Q: The target is a phosphohydrolase from Alphaproteobacteria, possibly a single domain of it.

Target sequence: MTHDDLVEAYSAPGRHYHDLRHVQDCLGWLDRVADLSVRDREILTLAIWWHDVVYDPTRPDNEEQSALLAERHVVAGLRDEVGRLIRLTRTHNVAPDDRLGALLVSIDLAILGADEASYDAYADAIRREYAHVPDEAYRAGRAAVLERFANRPVIYPDADFAAALDRQARANLARELRAHALLR

Starting minibinder: GLREFFRRLEEFIDILRRLDLSEAEFGDLERFVRRFGAFVEESLGEPDFEERARYWLFMFYIAFGDPAERYPREMAKFEDLLEFAVRLSR

The predicted pose of the binder on its target:
Amino acid sequence: MTHDDLVEAYSAPGRHYHDLRHVQDCLGWLDRVADLSVRDREILTLAIWWHDVVYDPTRPDNEEQSALLAERHVVAGLRDEVGRLIRLTRTHNVAPDDRLGALLVSIDLAILGADEASYDAYADAIRREYAHVPDEAYRAGRAAVLERFANRPVIYPDADFAAALDRQARANLARELRAHALLR
Amino acid sequence: GLREFFRRLEEFIDILRRLDLSEAEFGDLERFVRRFGAFVEESLGEPDFEERARYWLFMFYIAFGDPAERYPREMAKFEDLLEFAVRLSR
């Protein structure tokens, strides 16, 4: 699977948030990370490119399928670590000493700490990806996902991401959760 | 009827409470299940109820995939609760 094939996958109809812009934004965050070896930067770059390559909003296993696809195409020396990192994007649970996991998960969640306009555009894009789901089920499920982050003592396992984004992320989460509660 | 549905809902919540879940995980699950209960109470008599109800099962696994891997048998009881509500709607 070539670079052009990845670009095409992320350009597919129905991708409103999980598209090429999301990948480019994640790569932008990675560029700002200091003190990475050449190997670790390559691993994170591959994980970013592959982590949403399989995306079907009617299925619950997109992260596993993306990891499996990445493991088929990534060079043998890197594939196990790339697959491992992609699978972390399902739960966002990272061990304390897992720097690459902390970075990837923090990058993937950076949108939560965006300014209000960018966050609201992201939330609207997610609603559009789930257009097939009726409002009551969507709001309940979306609220449960957001509550999982809001109820964590640590949203961003990387300390620099937490310092930069945690306060705005909690404001955004609270604002969206409040909107769902008012609509019942 | 609805009385039996809510009795089963409370039984399911009690099962979840006994699992080795964090307070936050259990709280999130309980809130979701009670929102489903409110949906059933408000919508049971409506002609599109069954189709709408099945999306709650989909969203349950979207939101709670991690605990569902840890406790697949117990978490699948949400499907049993949902199917009971669907049978009531028929």

A: All structures here, and all verdicts on whether binding rises, falls or holds, are computed rather than measured.

Q: In the first round, how does changing the binder's Ile62 to Thr and Glu69 to Gln affect binding?

A: It is predicted to erode binding sharply. Ile62, in the third helix, rests against the target's Pro60, and Glu69, in the fourth, forms a salt bridge with the target's Arg90. The variant cannot be placed reliably. Losing either the nonpolar contact or the charge could be responsible.

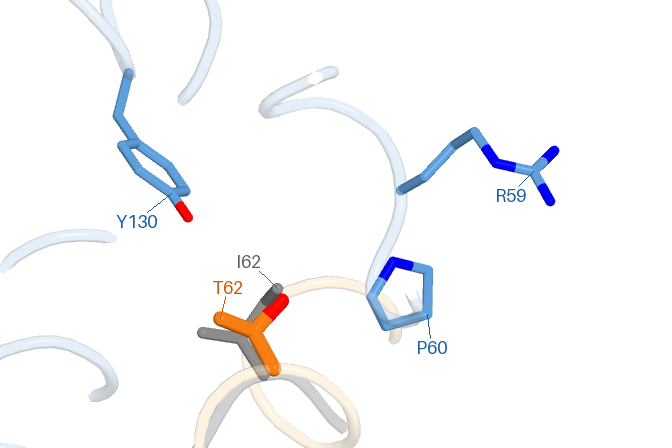
Ile62 to Thr near the target's Arg59, Pro60 and Tyr130, with the old side chain gray, the new one orange and target residues blue. Each close-up shows one of several predicted models, with close polar atoms joined by dashes; the description keeps to bonds found in a majority of the models.

Q: What happens to binding with Asp28 to Arg?

A: It likely drops steeply. Asp28, in the second helix, hydrogen-bonds to the target's Asn151 and lies against its similarly charged Glu147. Arginine might seem a better partner for a glutamate, yet no dependable binding arrangement emerges. The hydrogen bond may matter more than the repulsion.

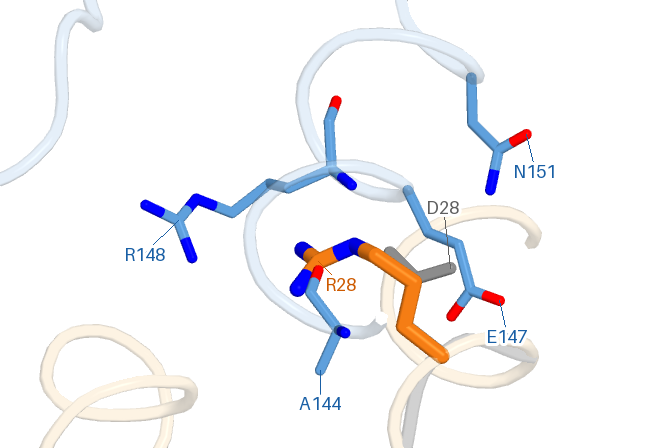
Asp28 to Arg, superimposed on the earlier design's pose, beside the target's Glu147, Arg148 and Asn151.

Q: Does Ser43 to Val gain or lose affinity?

A: It is predicted to lose a great deal, and its position on the target becomes uncertain. Ser43, in the second helix, has no consistent contact with the target, so contacts don't explain this. Valine's branched side chain may disturb the binder's own helix.

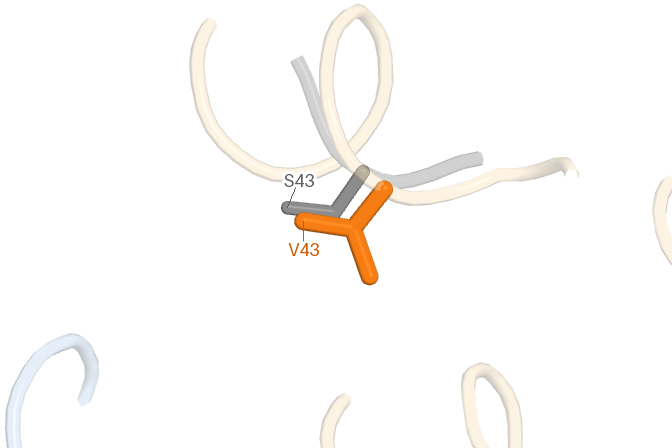
Ser43 to Val, with no target residue near enough to draw.

Q: How does Arg52 to Phe, together with Phe64 to Tyr, change binding?

A: It greatly weakens modelled binding. Arg52, in the third helix, forms a salt bridge with the target's Glu136, while Phe64, in a loop, leans on the target's Ala144. The variant finds no convincing placement. One replacement removes a charge and the other adds a hydroxyl at a nonpolar contact, and their effects can't be separated.

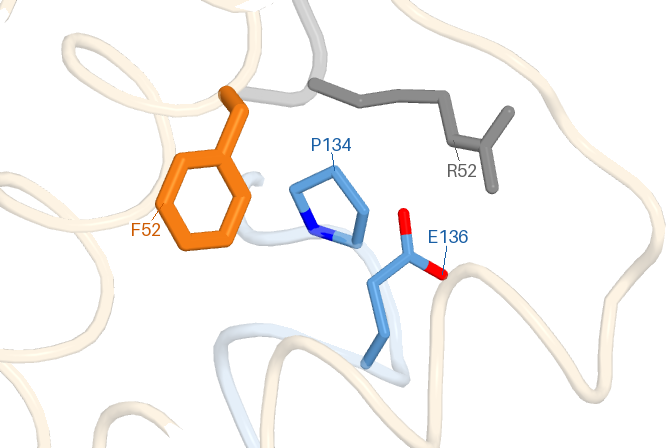
Arg52 to Phe, overlaid on the earlier design's pose, near the target's Pro134 and Glu136.

Q: What happens with Tyr55 to Trp?

A: Binding likely falls a long way. Tyr55, in the third helix, lies along the target's loop of His132, Val133 and Pro134 and hydrogen-bonds to the His132 backbone. Tryptophan touches the same residues without that bond. Its bulky double ring may fit this loop poorly.

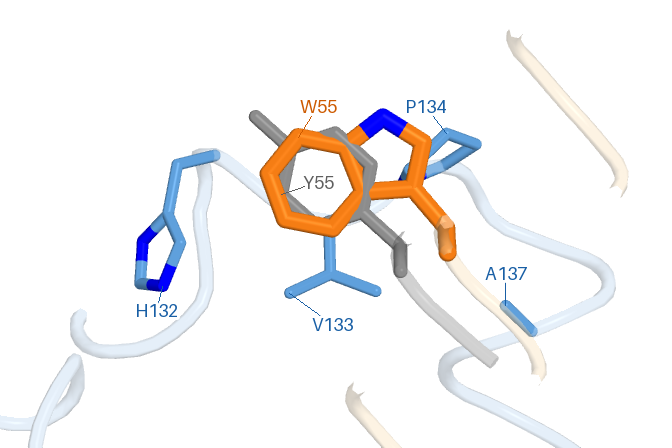
Tyr55 to Trp beside the target's His132, Val133 and Pro134.

Q: Is affinity gained or lost with Ala38 to Arg and Gly65 to Pro?

A: It is gained in the prediction, and this becomes the best design so far. Gly65, early in the fourth helix, only grazes the target's Arg90, whereas proline nestles against it and makes a backbone hydrogen bond. Ala38 hardly reaches the target's Arg184, and arginine brings a like charge near it. Proline, which can also stiffen the start of a helix, is the more plausible contributor, but both are carried forward.

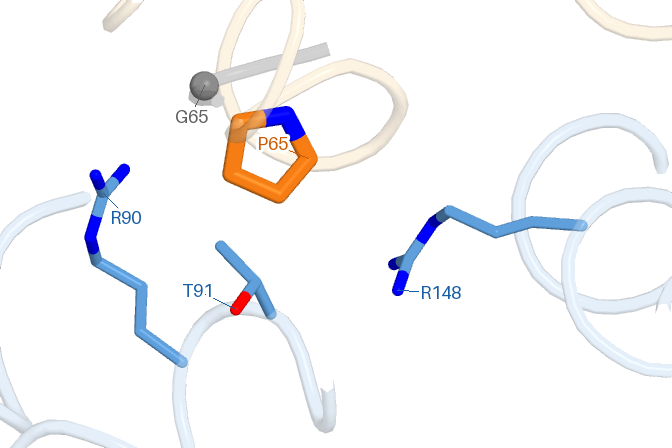
Gly65 to Pro near the target's Arg90, Thr91 and Arg148.

Q: How does Tyr55 to Arg change binding?

A: It leaves predicted binding about as is, and Tyr55 stays. Arginine keeps the hydrogen bond to the target's His132 backbone and the contact with Pro134, but no longer rests on His132 or Val133. The binder's Phe58 also reaches the target's Pro57. An aromatic ring seems dispensable at 55.

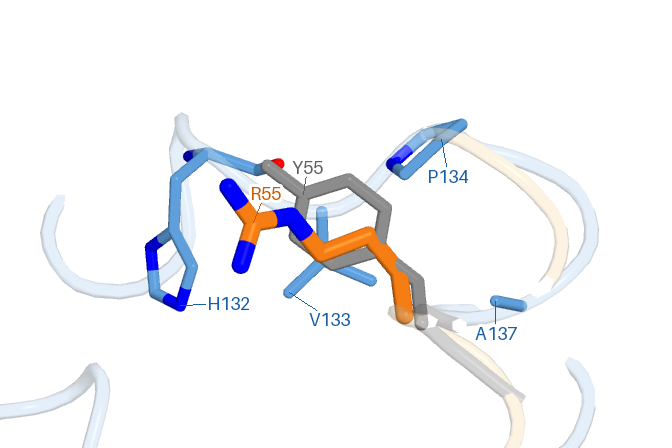
Tyr55 to Arg alongside the target's His132, Val133 and Pro134.

Q: What happens with Phe32 to Ile and Phe39 to Leu?

A: Binding likely goes far down. In the second helix, Phe32 covers the target's Ala140 and Gly141, and Phe39 lies against its Glu136. The variant has no trustworthy placement. Alanine and glycine leave an exposed helix face that a broad ring may cover better than a smaller side chain, though either replacement could be the cause.

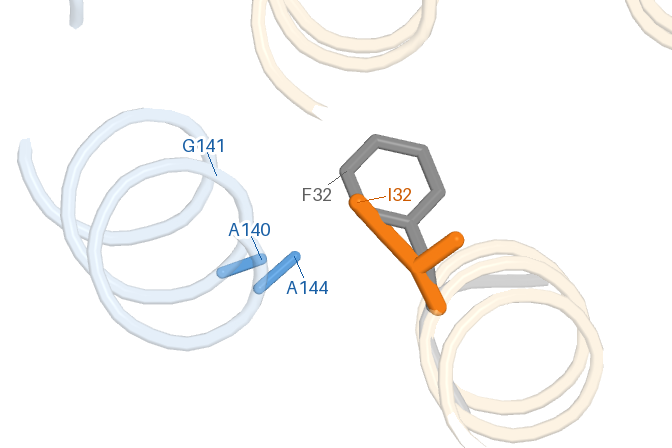
Phe32 to Ile near the target's Ala140, Gly141 and Ala144.

Q: With Arg38 and Pro65 in place, does Asp28 to Arg gain or lose affinity?

A: It loses heavily in the model. Arginine touches the target's Glu147 and Arg148 and hydrogen-bonds to the Ala144 backbone, but gives up the bond to Asn151 and brings its positive charge close to Arg148. The binder's Ala63 also loses its backbone hydrogen bond to Arg148. A new bond from the binder's Arg35 to the target's His180 backbone evidently doesn't compensate.

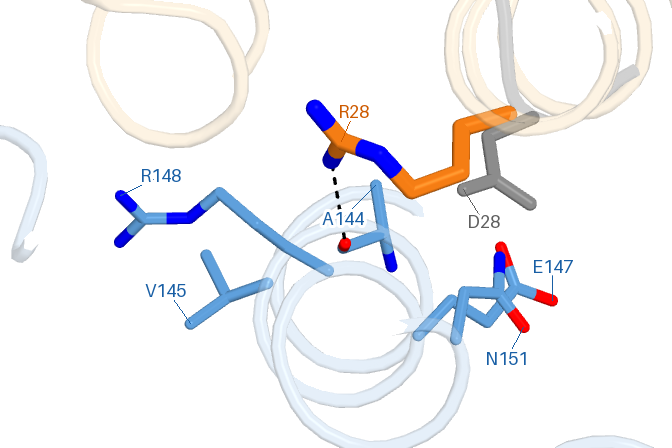
Asp28 to Arg among the target's Ala144, Glu147, Arg148 and Asn151.

Q: How do Arg35 to Ile and Met59 to Trp change binding?

A: They are expected to erode it severely. In the second helix, position 35 trades contact with the target's Ala140 for its Arg184. Met59, in the third, sits among the target's Tyr130, Val133, Ala137 and Gly141, and tryptophan adds Tyr138. However, the binder's Phe32 loses the target's Gly141, and its Phe58 loses Val133. Tryptophan may crowd its neighbours, although isoleucine's share is unknown.

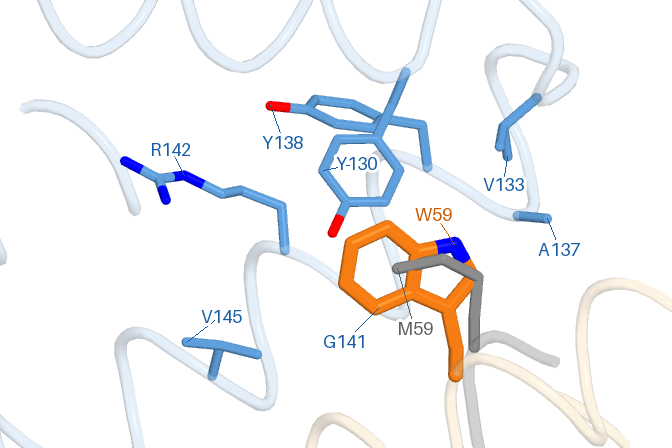
Met59 to Trp among the target's Tyr130, Val133, Ala137, Tyr138 and Gly141.

Q: What happens when Asp28 to Arg is combined with Pro65 to Gly?

A: Binding likely plunges. Arg28 again forfeits the target's Asn151 and approaches its Arg148, which loses its bond to the binder's Ala63. Glycine gives up proline's hydrogen bond and close fit with the target's Arg90. Since Arg28 alone causes a large predicted loss, this says little about glycine's cost.

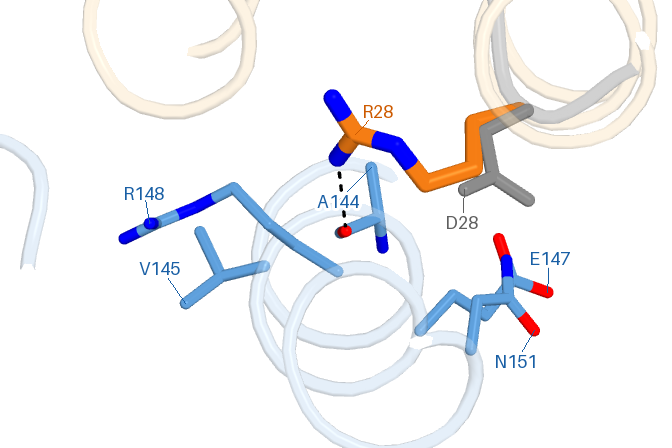
Asp28 to Arg next to the target's Ala144, Glu147, Arg148 and Asn151.

Q: Does Asp66 to Pro gain or lose affinity?

A: It loses predicted affinity. Both side chains touch the target's Thr91 from the fourth helix, but the binder's neighbouring Pro65 loses its backbone hydrogen bond to the target's Arg90. Consecutive prolines may constrain the backbone in a way that doesn't suit that bond.

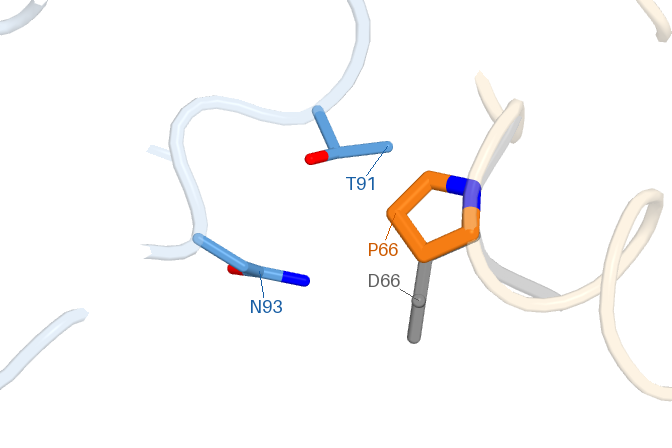
Asp66 to Pro near the target's Thr91 and Asn93.

Q: How do Arg35 to Asp and Gly45 to Ser change binding?

A: They boost predicted binding, giving a new best design so far. Arg35 rests on the target's Ala140, while aspartate forms a salt bridge with its Arg184. The binder's Arg31 now also meets Arg184, so a negative charge plausibly suits this cluster of arginines. Loop position 45 has no lasting target contact before or after. Both replacements are kept, with neither tested alone.

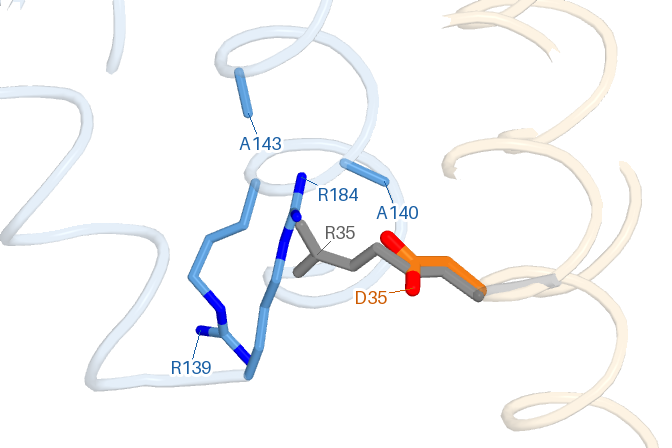
Arg35 to Asp near the target's Ala140 and Arg184.

Q: What happens with Tyr55 to Met and Phe58 to Met?

A: Binding likely stays put, and neither is adopted. Met55 still lines the target's His132, Val133 and Pro134 without the hydrogen bond, so losing that bond probably isn't the whole explanation for tryptophan's result. Phe58, in the third helix, touches the target's Pro57, Thr58, Arg59, Tyr130 and Val133. Methionine keeps only Thr58, while the binder's Ile62 gains Tyr130, perhaps offsetting the loss.

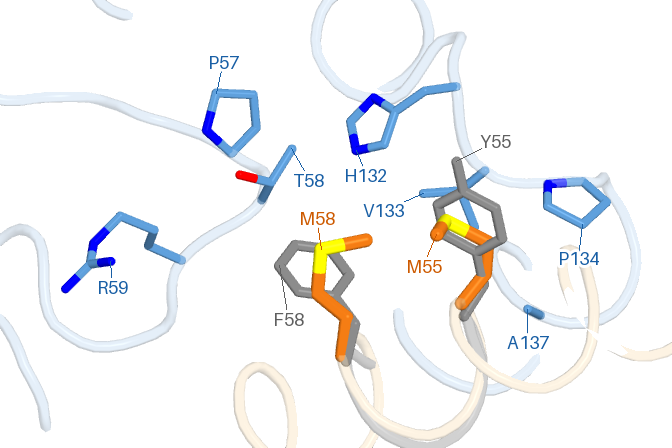
Phe58 to Met and Tyr55 to Met near the target's Thr58, His132, Val133 and Pro134.

Q: Does Tyr61 to Phe gain or lose affinity?

A: Neither, by prediction, so Tyr61 remains. Either ring, in the third helix, only brushes the target's Pro60, suggesting that the hydroxyl contributes little. The binder's Arg31 slips off the target's Arg184 without apparent cost.

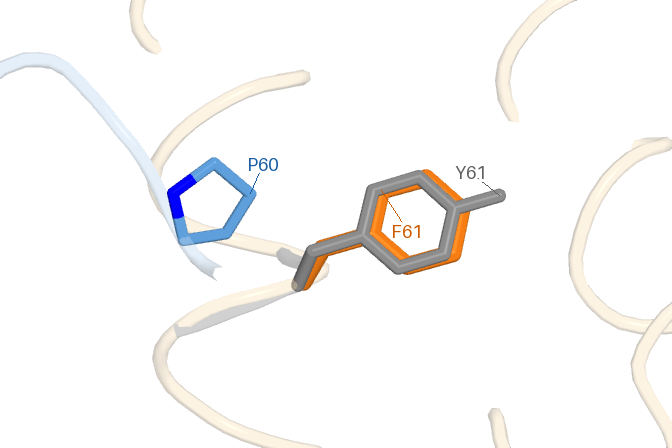
Tyr61 to Phe beside the target's Pro60.

Q: Now that Asp35 and Ser45 are present, how does Asp28 to Arg change binding?

A: It again erodes predicted binding sharply. Arginine lies against the target's Glu147 and Arg148, and the binder's Arg31 moves away from the target's Arg184. Wherever Arg28 can be placed, the hydrogen bond to the target's Asn151 is missing, which suggests that this spot favors a short hydrogen-bond acceptor.

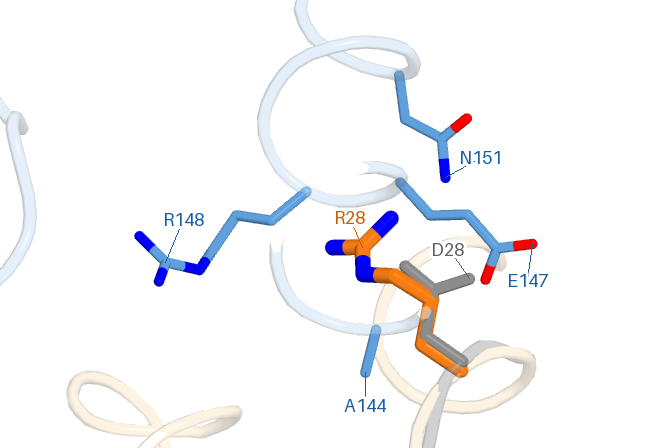
Asp28 to Arg by the target's Glu147, Arg148 and Asn151.

Q: What happens with Asp35 to Glu and Arg52 to Glu?

A: Binding likely goes down. Glu35 preserves the salt bridge with the target's Arg184. Glu52 still touches the target's Pro134 but loses the bridge to Glu136, which also loses contact with the binder's Phe39 and now has the binder's negative Glu42 nearby. The charge reversal at 52 is the likelier cause, though it isn't isolated.

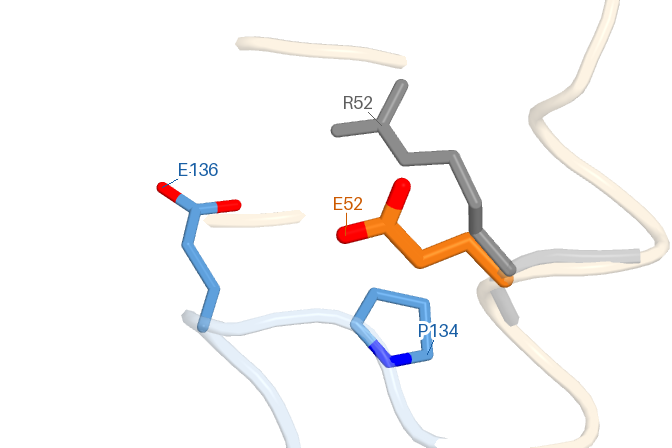
Arg52 to Glu near the target's Pro134 and Glu136.

Q: Does Phe58 to Leu gain or lose affinity?

A: It gains predicted affinity and is kept. Leucine retains the target's Thr58 and Arg59 while releasing Pro57, Tyr130 and Val133. Meanwhile the binder's Met59 reaches the target's Tyr138, its Tyr61 settles against Pro60, and its Ile62 meets Tyr130. The smaller side chain may let its neighbours sit closer. Methionine also brings Ile62 to Tyr130, but shows no gain when paired with Met55.

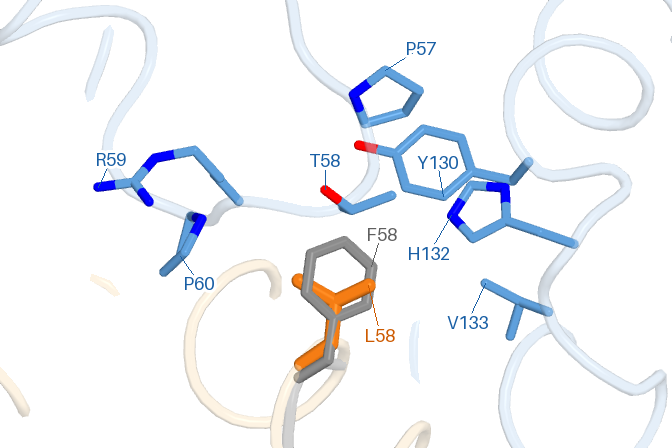
Phe58 to Leu near the target's Thr58, Arg59, Pro60 and Tyr130.

Q: Which design is best overall?

A: The one carrying Arg35 to Asp, Ala38 to Arg, Gly45 to Ser, Phe58 to Leu and Gly65 to Pro. It is predicted to bind far better than the start, with a confidently modelled interface.

Final sequence: GLREFFRRLEEFIDILRRLDLSEAEFGDLERFVRDFGRFVEESLSEPDFEERARYWLLMFYIAFPDPAERYPREMAKFEDLLEFAVRLSR

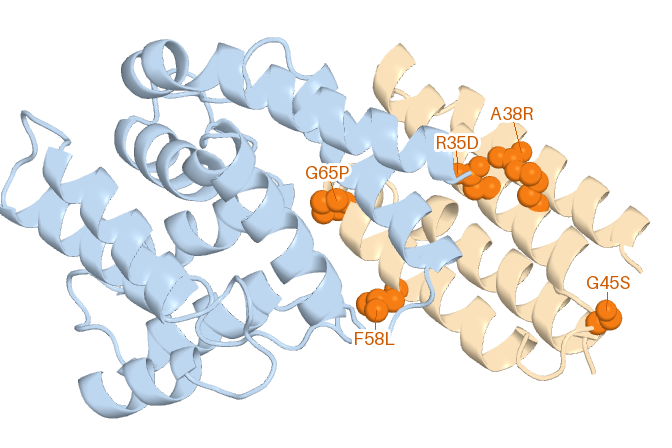
The final complex, with the target pale blue, the binder pale orange and side chains that differ from the start as orange spheres.

Q: What does this target want from a binder?

A: The predictions favor a nonpolar centre, with the binder's Phe32, Trp56, Met59 and Phe64 covering the target's helix from Ala137 to Ala144. Beside it, the binder's Leu58, Tyr61 and Ile62 meet the target's loop from Thr58 to Pro60, and leucine does better than phenylalanine at 58. Tyrosine or arginine serves at 55, against the target's His132 loop.

Around this centre, the favored designs pair the binder's Asp28 with the target's Asn151, Arg31 with Glu147, Asp35 with Arg184, Arg52 with Glu136, and both Pro65 and Glu69 with Arg90. Several of these rest only on combined replacements or modelled contacts.

The predictions argue against arginine at binder position 28, valine at 43, tryptophan at 55 and proline at 66. Less certainly, since these changes come in pairs, they disfavor tryptophan at 59, shrinking the rings at 32 and 39, making 62 polar, and removing the positive charge at 52 or the negative charge at 69.